A histidine on a helix of the target, bacteriohemerythrin, sat at the center of the binding site, with glutamates to one side and a stretch containing small glycines to the other. A nanobody was modelled against this surface.

Target sequence: MSLIKWTPEEFGTGIEQHDEEHKHLFGLLNGLHASVGTGERASIARSLDGLIAFVAQHFASEEENMRQVGYAALDQHLLEHNKLVKTCINLQQQFHAGQAVITEETTAFLRDWLKQHIPHIDRKYGPALSTLQP

Starting nanobody: QVQLVESGGGLVQPGGSLRLSCAASGFKFRGYDINWYRQVPGQGLEWVTSINTQGFVIYADSVKGRFTVSRDNPKSTVSLQMNSLKPEDTGVYYCMAFSFSDFDFGHWGQGTQVTVSS

Co-folded model of the target and the binder:
């Protein structure tokens, strides 16, 4: 059973690029969650590192589009992204140092963050970013 | 048994090109998202590109315009064409697959070495 599932009703932003990035992010989170269930440290490490690498690129993609259109709430959106990135990098560093474990509580935190951020923060950029779509 | 095998790596000069291939077996390939990651020497794992089941592609900014990913569902392969290579592209390249429809996540290949050096 997937930890999180993308649907247009809950998560659609109206921006095809970012909707596809969100779907991919959900796949990576479900993959990390599955790796936690195996208990294999090497599998968890790969899944965690892969997820964090994509999150950084996804946020940069959204931020660049918001900058291109002069999105009024860009600075507030950046604060949300920076906070999660800092949390993820700290967790990653602690995990590789043997000072933290990745658990189902960890993946539930990331799921809950996405379930709040995408519908309530990302979706707001839809009208502004639609001017970049063909 | 699920397997992903990368090939096509090698030594190339800056500005050169390489074509990597990821051959899959043991699963219904067309139902899987396929990803390329690279392990950079002395650094962490970096995401490179992904191609979903419908062929939609997303790229890391650092490779956009230089790399092209494509999939061949009948042959169960994904190709990564890498042009205008830079020393920063040096690393071990892994393909990885997951499927929402089959609830099957986190299959990684063994990796293929790409070295970009004068």
């Amino acid at each position: 059973m997937s930890l999180i599932k993308w649907t247009p009703e809950e998560f659609g932003t109206g921006i095809e690029q970012h909707d596809e990035e969100h779907k991919h992010l959900f796949g990576l989170l479900n993959g990390l969650h599955a790796s936690v269930g195996t208990g294999e440290r090497a599998s968890i490490a790969r899944s965690l590192d892969g997820l964090i690498a994509f999150v950084a690129q996804h946020f940069a993609s959204e931020e660049e589009n918001m900058r291109q259109v002069g999105y009024a709430a860009l600075d507030q959106h950046l604060l949300e992204h920076n906070k999660l990135v800092k949390t993820c990098i700290n967790l990653q560093q602690q995990f590789h140092a043997g000072q933290a474990v990745i658990t189902e509580e960890t993946t539930a935190f990331l799921r809950d963050w996405l379930k709040q951020h995408i519908p309530h923060i990302d979706r707001k950029y839809g009208p502004a970013l639609s001017t970049l779509q063909p | 048994q699920v397997q992903l095998v990368e090939s096509g790596g090698g030594l190339v000069q800056p500005g050169g090109s390489l074509r990597l291939s990821c051959a899959a077996s043991g699963f219904k390939f067309r139902g899987y998202d396929i990803n390329w990651y690279r392990q950079v020497p002395g650094q962490g794992l970096e995401w490179v590109t992904s191609i979903n089941t419908q062929g939609f592609v997303i790229y890391a900014d650092s490779v956009k315009g230089r790399f092209t990913v494509s999939r061949d569902n009948p042959k169960s392969t994904v190709s990564l064409q890498m042009n205008s290579l830079k020393p920063e592209d040096t690393g071990v390249y892994y393909c990885m697959a997951f499927s929402f429809s089959d609830f099957d996540f986190g299959h990684w290949g063994q990796g293929t070495q790409v070295t970009v050096s004068s």

Every structure and binding effect described here was computed, and none was measured. Numbering runs sequentially along each chain, with no antibody scheme. Each trial changed the incumbent, the best nanobody so far.

## Trial 1: F56H, D104E

In the binder's CDR2 loop, Phe56 lay against target Glu16 and Glu20, while Asp104 in CDR3 had no steady partner. Predicted affinity was lower. His56 kept only Glu20, and binder Asn52 lost its hydrogen bond to that glutamate, though neither change could be blamed alone.

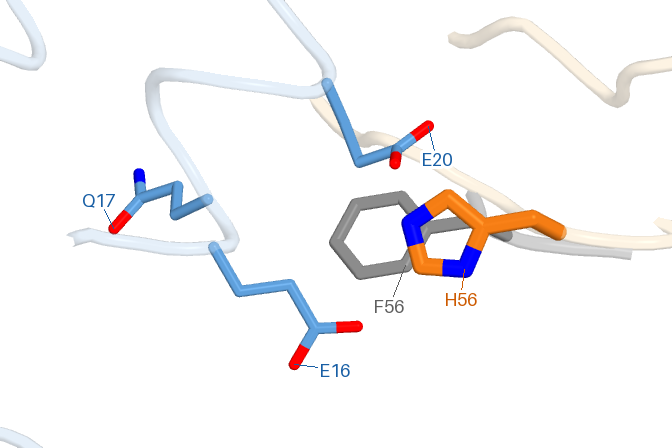
F56H near target Glu16, Gln17 and Glu20, with the old side chain gray, the new one orange and target residues blue. Dashes in these pictures mark polar contacts in a single prediction; the text goes by what most predictions agree on, which may be fewer bonds.

## Trial 2: N52K, F56H, S99D

Binder Asn52 hydrogen-bonded to target Glu20, Phe56 leaned on the same glutamate, and Ser99 made no lasting contact. Together, the changes gave far lower predicted affinity. No reliable pose emerged to explain why.

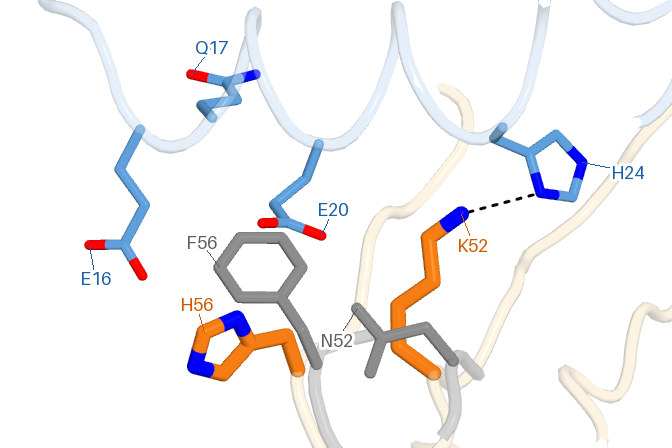
F56H and N52K beside target Glu16, Glu20 and His24.

## Trial 3: D33T

Asp33, in CDR1, only grazed target His24. With threonine there, predicted affinity was far lower and the binder could not be placed confidently. So faint a contact did not explain the loss; the aspartate may have supported the loop's shape.

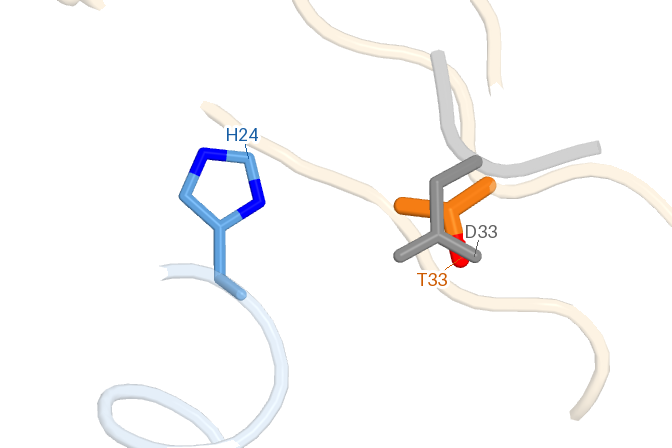
D33T next to target His24.

## Trial 4: S50G

Ser50 of CDR2 rested against target His24 and hydrogen-bonded to it. Predicted affinity came out lower. Glycine made no steady contact, and removing the side chain may have left a gap or loosened the backbone.

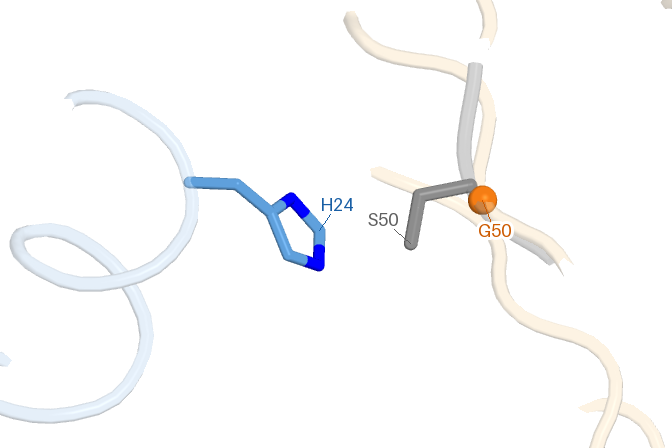
S50G next to target His24.

## Trial 5: F98N, F100H, F103R

In CDR3, Phe98 covered target His24, Gly27 and Leu28, Phe100 met target Phe26 and Gly27, and Phe103 brushed target Ser2. Replacing all three left predicted affinity far lower, with no dependable pose. Glycine exposes a flat patch of helix, which probably suited these rings better than polar side chains.

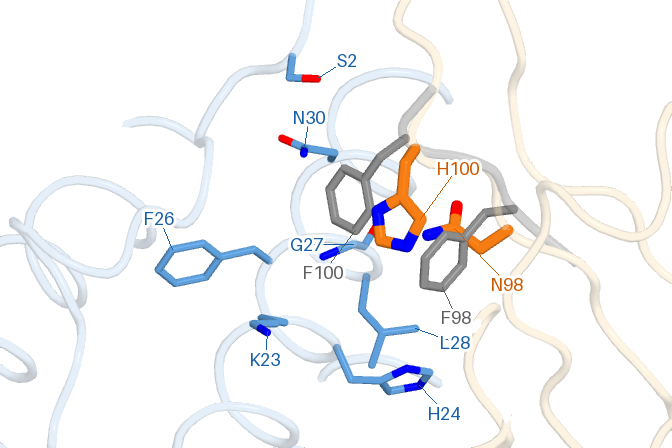
F100H and F98N, laid onto the incumbent's pose, near target His24, Phe26, Gly27 and Leu28.

## Trial 6: S50N, F56W, M96S

Binder Ser50 bonded to target His24, Phe56 met target Glu16 and Glu20, and Met96 lightly touched target Leu28. The variant had far lower predicted affinity. Its placement was uncertain, leaving the cause unresolved.

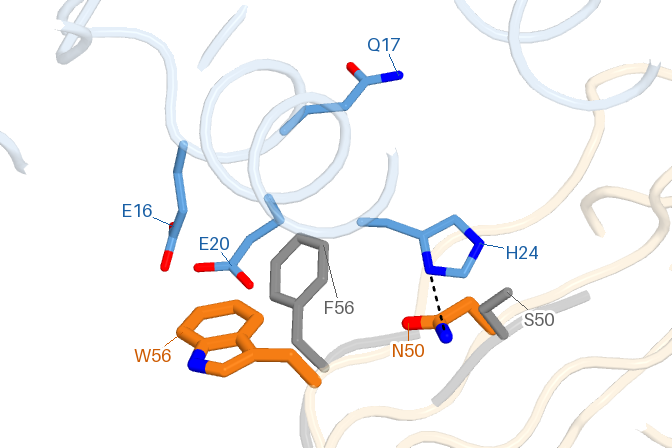
F56W and S50N near target Glu16, Glu20 and His24.

## Trial 7: F56K

The binder's Phe56 ring faced two acidic target residues, Glu16 and Glu20. Predicted affinity was about the same with lysine, so the incumbent stayed. Lys56 formed salt bridges to both, but the cost of stripping water from the charges may have cancelled their attraction.

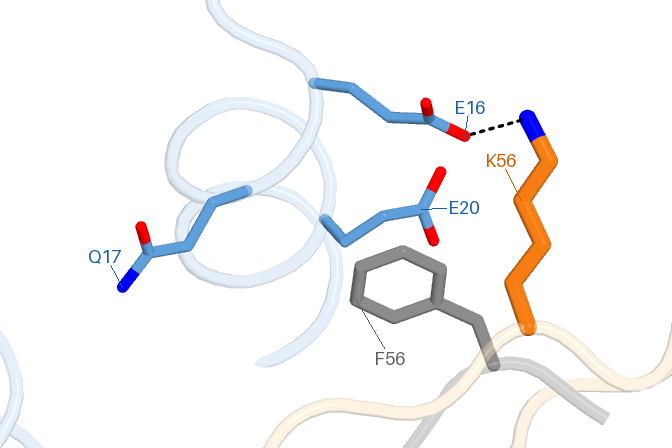
F56K facing target Glu16, Gln17 and Glu20.

## Trial 8: D33T, N35K, F98L

All three binder residues met target His24: Asp33 faintly, Asn35 by a hydrogen bond and Phe98 by packing. Predicted affinity was far lower, and no trustworthy pose appeared. D33T had done this alone, so little could be learned about the other two.

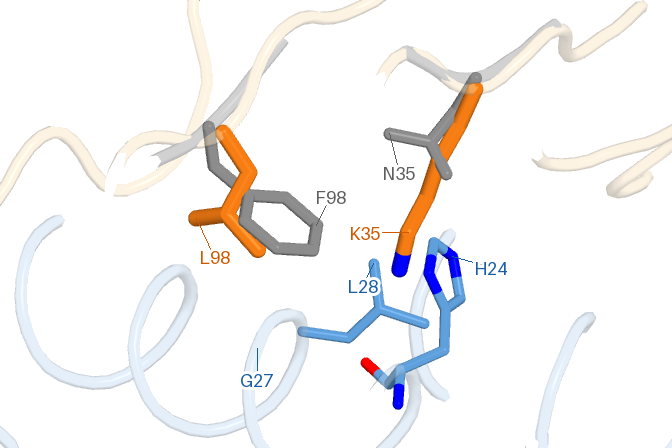
F98L and N35K, laid onto the incumbent's pose, near target His24, Gly27 and Leu28.

## Trial 9: F56T, S101D

Binder Phe56 contacted target Glu16 and Glu20, whereas Ser101 in CDR3 had no regular partner. Predicted affinity was higher, and both changes were carried forward. Thr56 kept Glu20, and Asp101 remained unengaged. Binder Trp47 gained a backbone hydrogen bond to target Gln57, and binder Ile58 reached Glu20, suggesting a small resettling that neither change could claim alone.

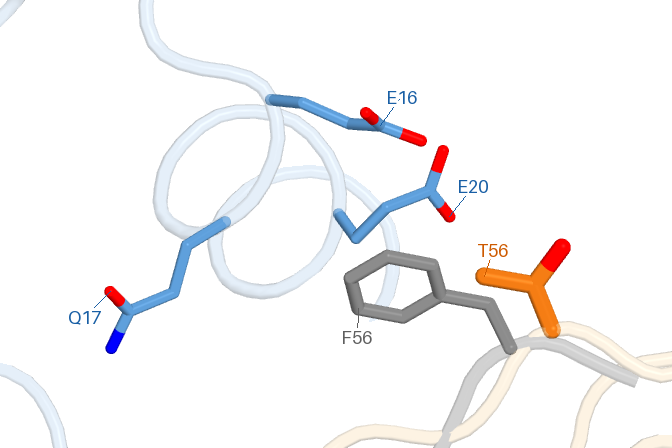
F56T beside target Glu16, Gln17 and Glu20.

## Trial 10: F105P

Phe105 in CDR3 sat on target Asn30 and Gly31. Proline gave far higher predicted affinity and joined the incumbent. It lay farther along the helix, on target Ala34 and Ser35. Binder Tyr37 picked up target Ala53, although the hydrogen bonds from binder Trp47 and Asn52 disappeared. Proline restricts the backbone and may have held the loop in a better-fitting shape.

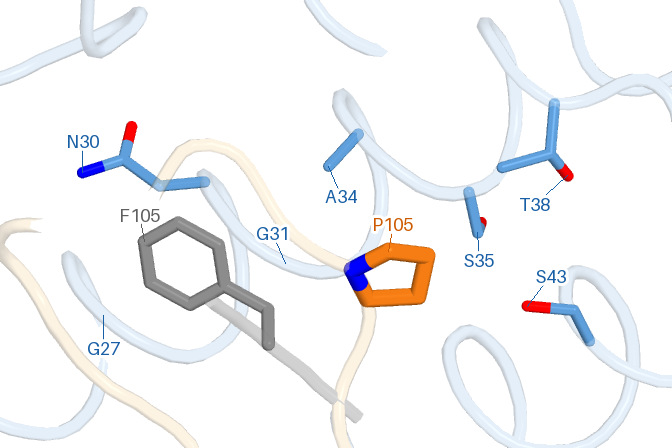
F105P along target Asn30, Gly31, Ala34 and Ser35.

## Trial 11: T56I, I58L, G106L

In CDR2, Thr56 touched target Glu20, and Ile58 lay on target Glu21, His24 and Phe54; Gly106 in CDR3 had no steady contact. Higher predicted affinity made this variant the incumbent. Ile56 kept Glu20, Leu58 covered Glu20, Glu21 and His24, and Leu106 reached target Leu28, Gly31 and Ser47. That added nonpolar packing plausibly outweighed the loss of binder Ser50's hydrogen bond, though no change was tested alone.

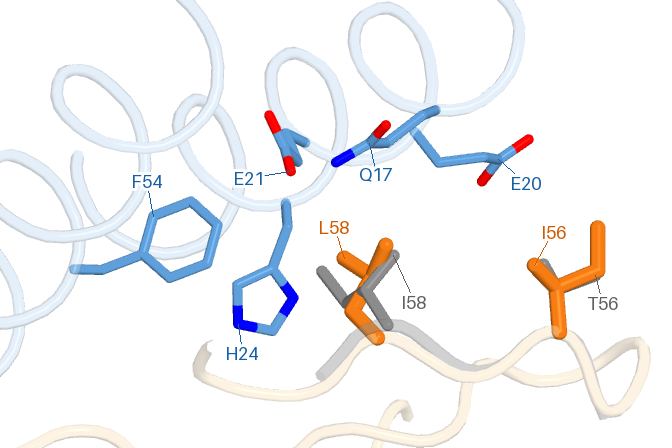
I58L and T56I near target Glu20, Glu21, His24 and Phe54.

## Trial 12: V57P, F103D, L106T

Binder Val57 had no steady partner, Phe103 now rested on target Met1 and Ser2, and Leu106 lay on target Leu28, Gly31 and Ser47. Predicted affinity was far lower, without a credible pose. Proline may have distorted CDR2, or the polar replacements may have weakened CDR3 packing.

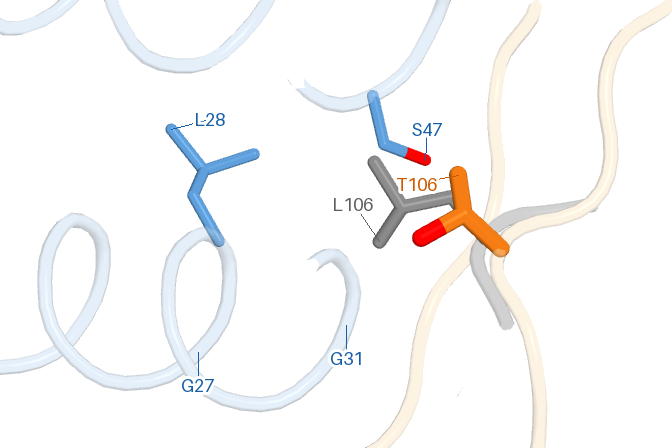
L106T near target Leu28, Gly31 and Ser47.

## Trial 13: S50D

By now, binder Ser50 only skimmed target His24. Aspartate left predicted affinity essentially unchanged and was not kept. It packed against the histidine and restored a hydrogen bond, perhaps just repaying the cost of burying a charge.

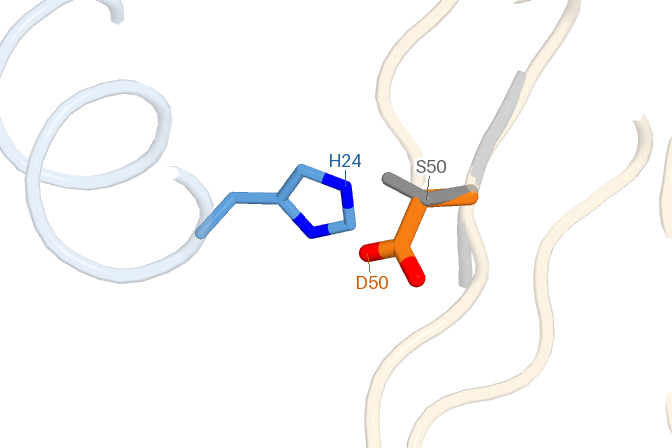
S50D beside target His24.

## Trial 14: L58G, D104F, L106K

Binder Leu58 covered target Glu20, Glu21 and His24, Asp104 grazed target Gly31 and Ala34, and Leu106 occupied the patch around target Leu28. Far lower predicted affinity followed. The nanobody took a different pose, with Lys106 forming a salt bridge to target Glu63 and a hydrogen bond to target Asn82. Losing both leucines probably undermined the original fit.

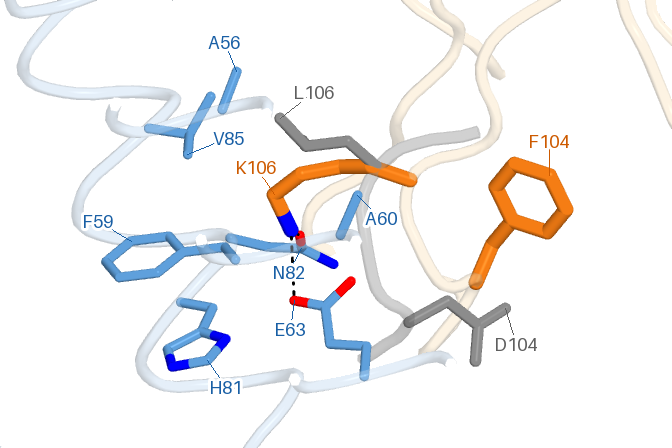
L106K and D104F near target Phe59, Glu63 and Asn82, with the incumbent laid onto the variant's pose.

## Trial 15: I56L, F103P

Binder Ile56 touched target Glu20, and Phe103 lay on target Met1 and Ser2. Predicted affinity proved far lower, and the pose was uncertain. Position 56 had accepted varied side chains, so proline at 103 seemed the likelier cause.

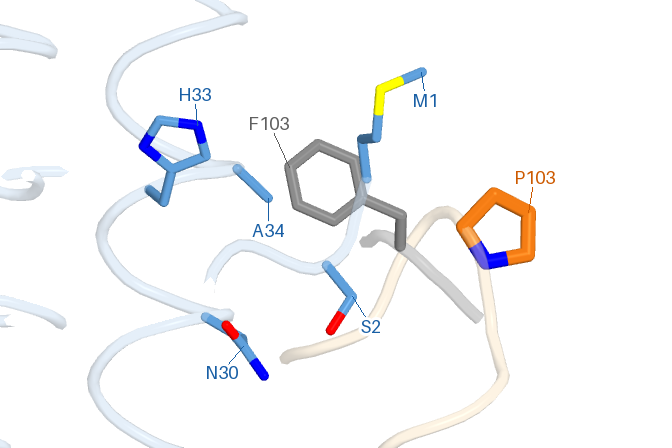
F103P near target Met1, Ser2 and Asn30.

## Trial 16: I56Y, P105Y

Binder Ile56 met target Glu20, while Pro105 spanned target Ala34, Ser35 and Thr38. Predicted affinity held roughly level, and the incumbent remained. Tyr56 added target Glu16, Tyr105 gave up Ser35, and binder Leu58 slipped off target Glu20 and His24 onto Phe54. Gains and losses may have balanced.

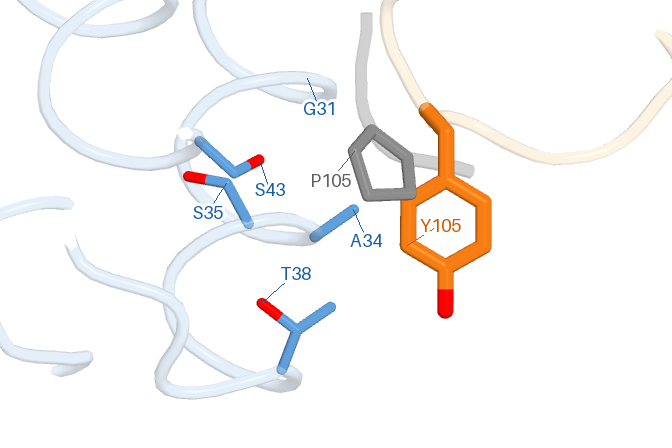
P105Y near target Ala34, Ser35 and Thr38.

## Trial 17: F98L, F103I

Binder Phe98 covered target His24, Gly27 and Leu28, and Phe103 contacted target Met1 and Ser2. With both rings replaced, predicted affinity was far lower. Leu98 lost His24, Ile103 made no steady contact, and binder Leu106 lost target Leu28. Hydrophobicity apparently could not substitute for the reach and flatness of one or both rings.

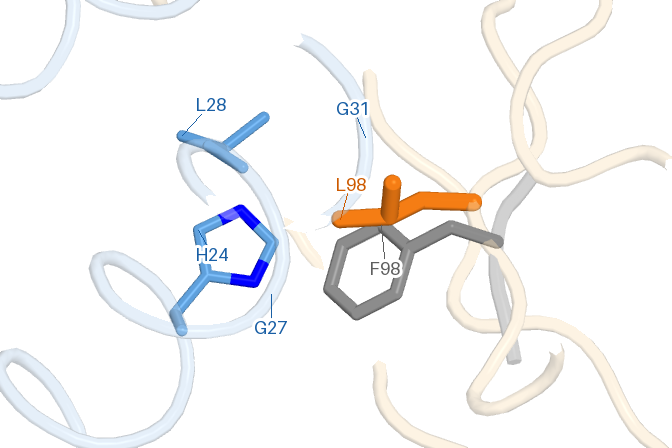
F98L over target His24, Gly27 and Leu28.

## The final design

The best design came from trial 11. It carried F56I, I58L, S101D, F105P and G106L, and its predicted affinity was far higher than the starting nanobody's.

Final sequence: QVQLVESGGGLVQPGGSLRLSCAASGFKFRGYDINWYRQVPGQGLEWVTSINTQGIVLYADSVKGRFTVSRDNPKSTVSLQMNSLKPEDTGVYYCMAFSFDDFDPLHWGQGTQVTVSS

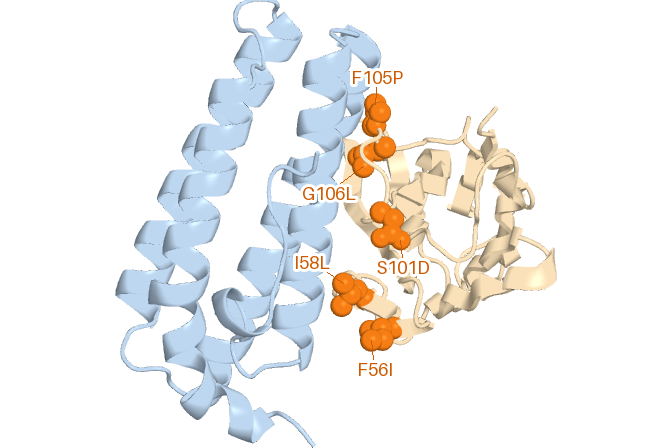
The final complex, with the target pale blue, the binder pale orange and side chains that differ from the start as orange spheres.

The predictions favored a binder that surrounded target His24 with a hydrogen bond from Asn35 and packing from Leu58 and Phe98. Toward target Gly27, Leu28 and Gly31, they favored nonpolar cover: rings at binder positions 98 and 100 and leucine at 106. Binder Pro105, by target Ala34, gave the clearest single gain, while Phe103 covered the target's N-terminus. Framework Tyr37, Leu45 and Trp47, never varied, met the target helix between Asp49 and Gln57.

Binder position 56 was permissive, and extra salt bridges there or a restored hydrogen bond at 50 brought no predicted gain. The predictions argued against threonine at 33, glycine at 50, and combinations that stripped away the rings at 98, 100 and 103 or the leucines at 58 and 106.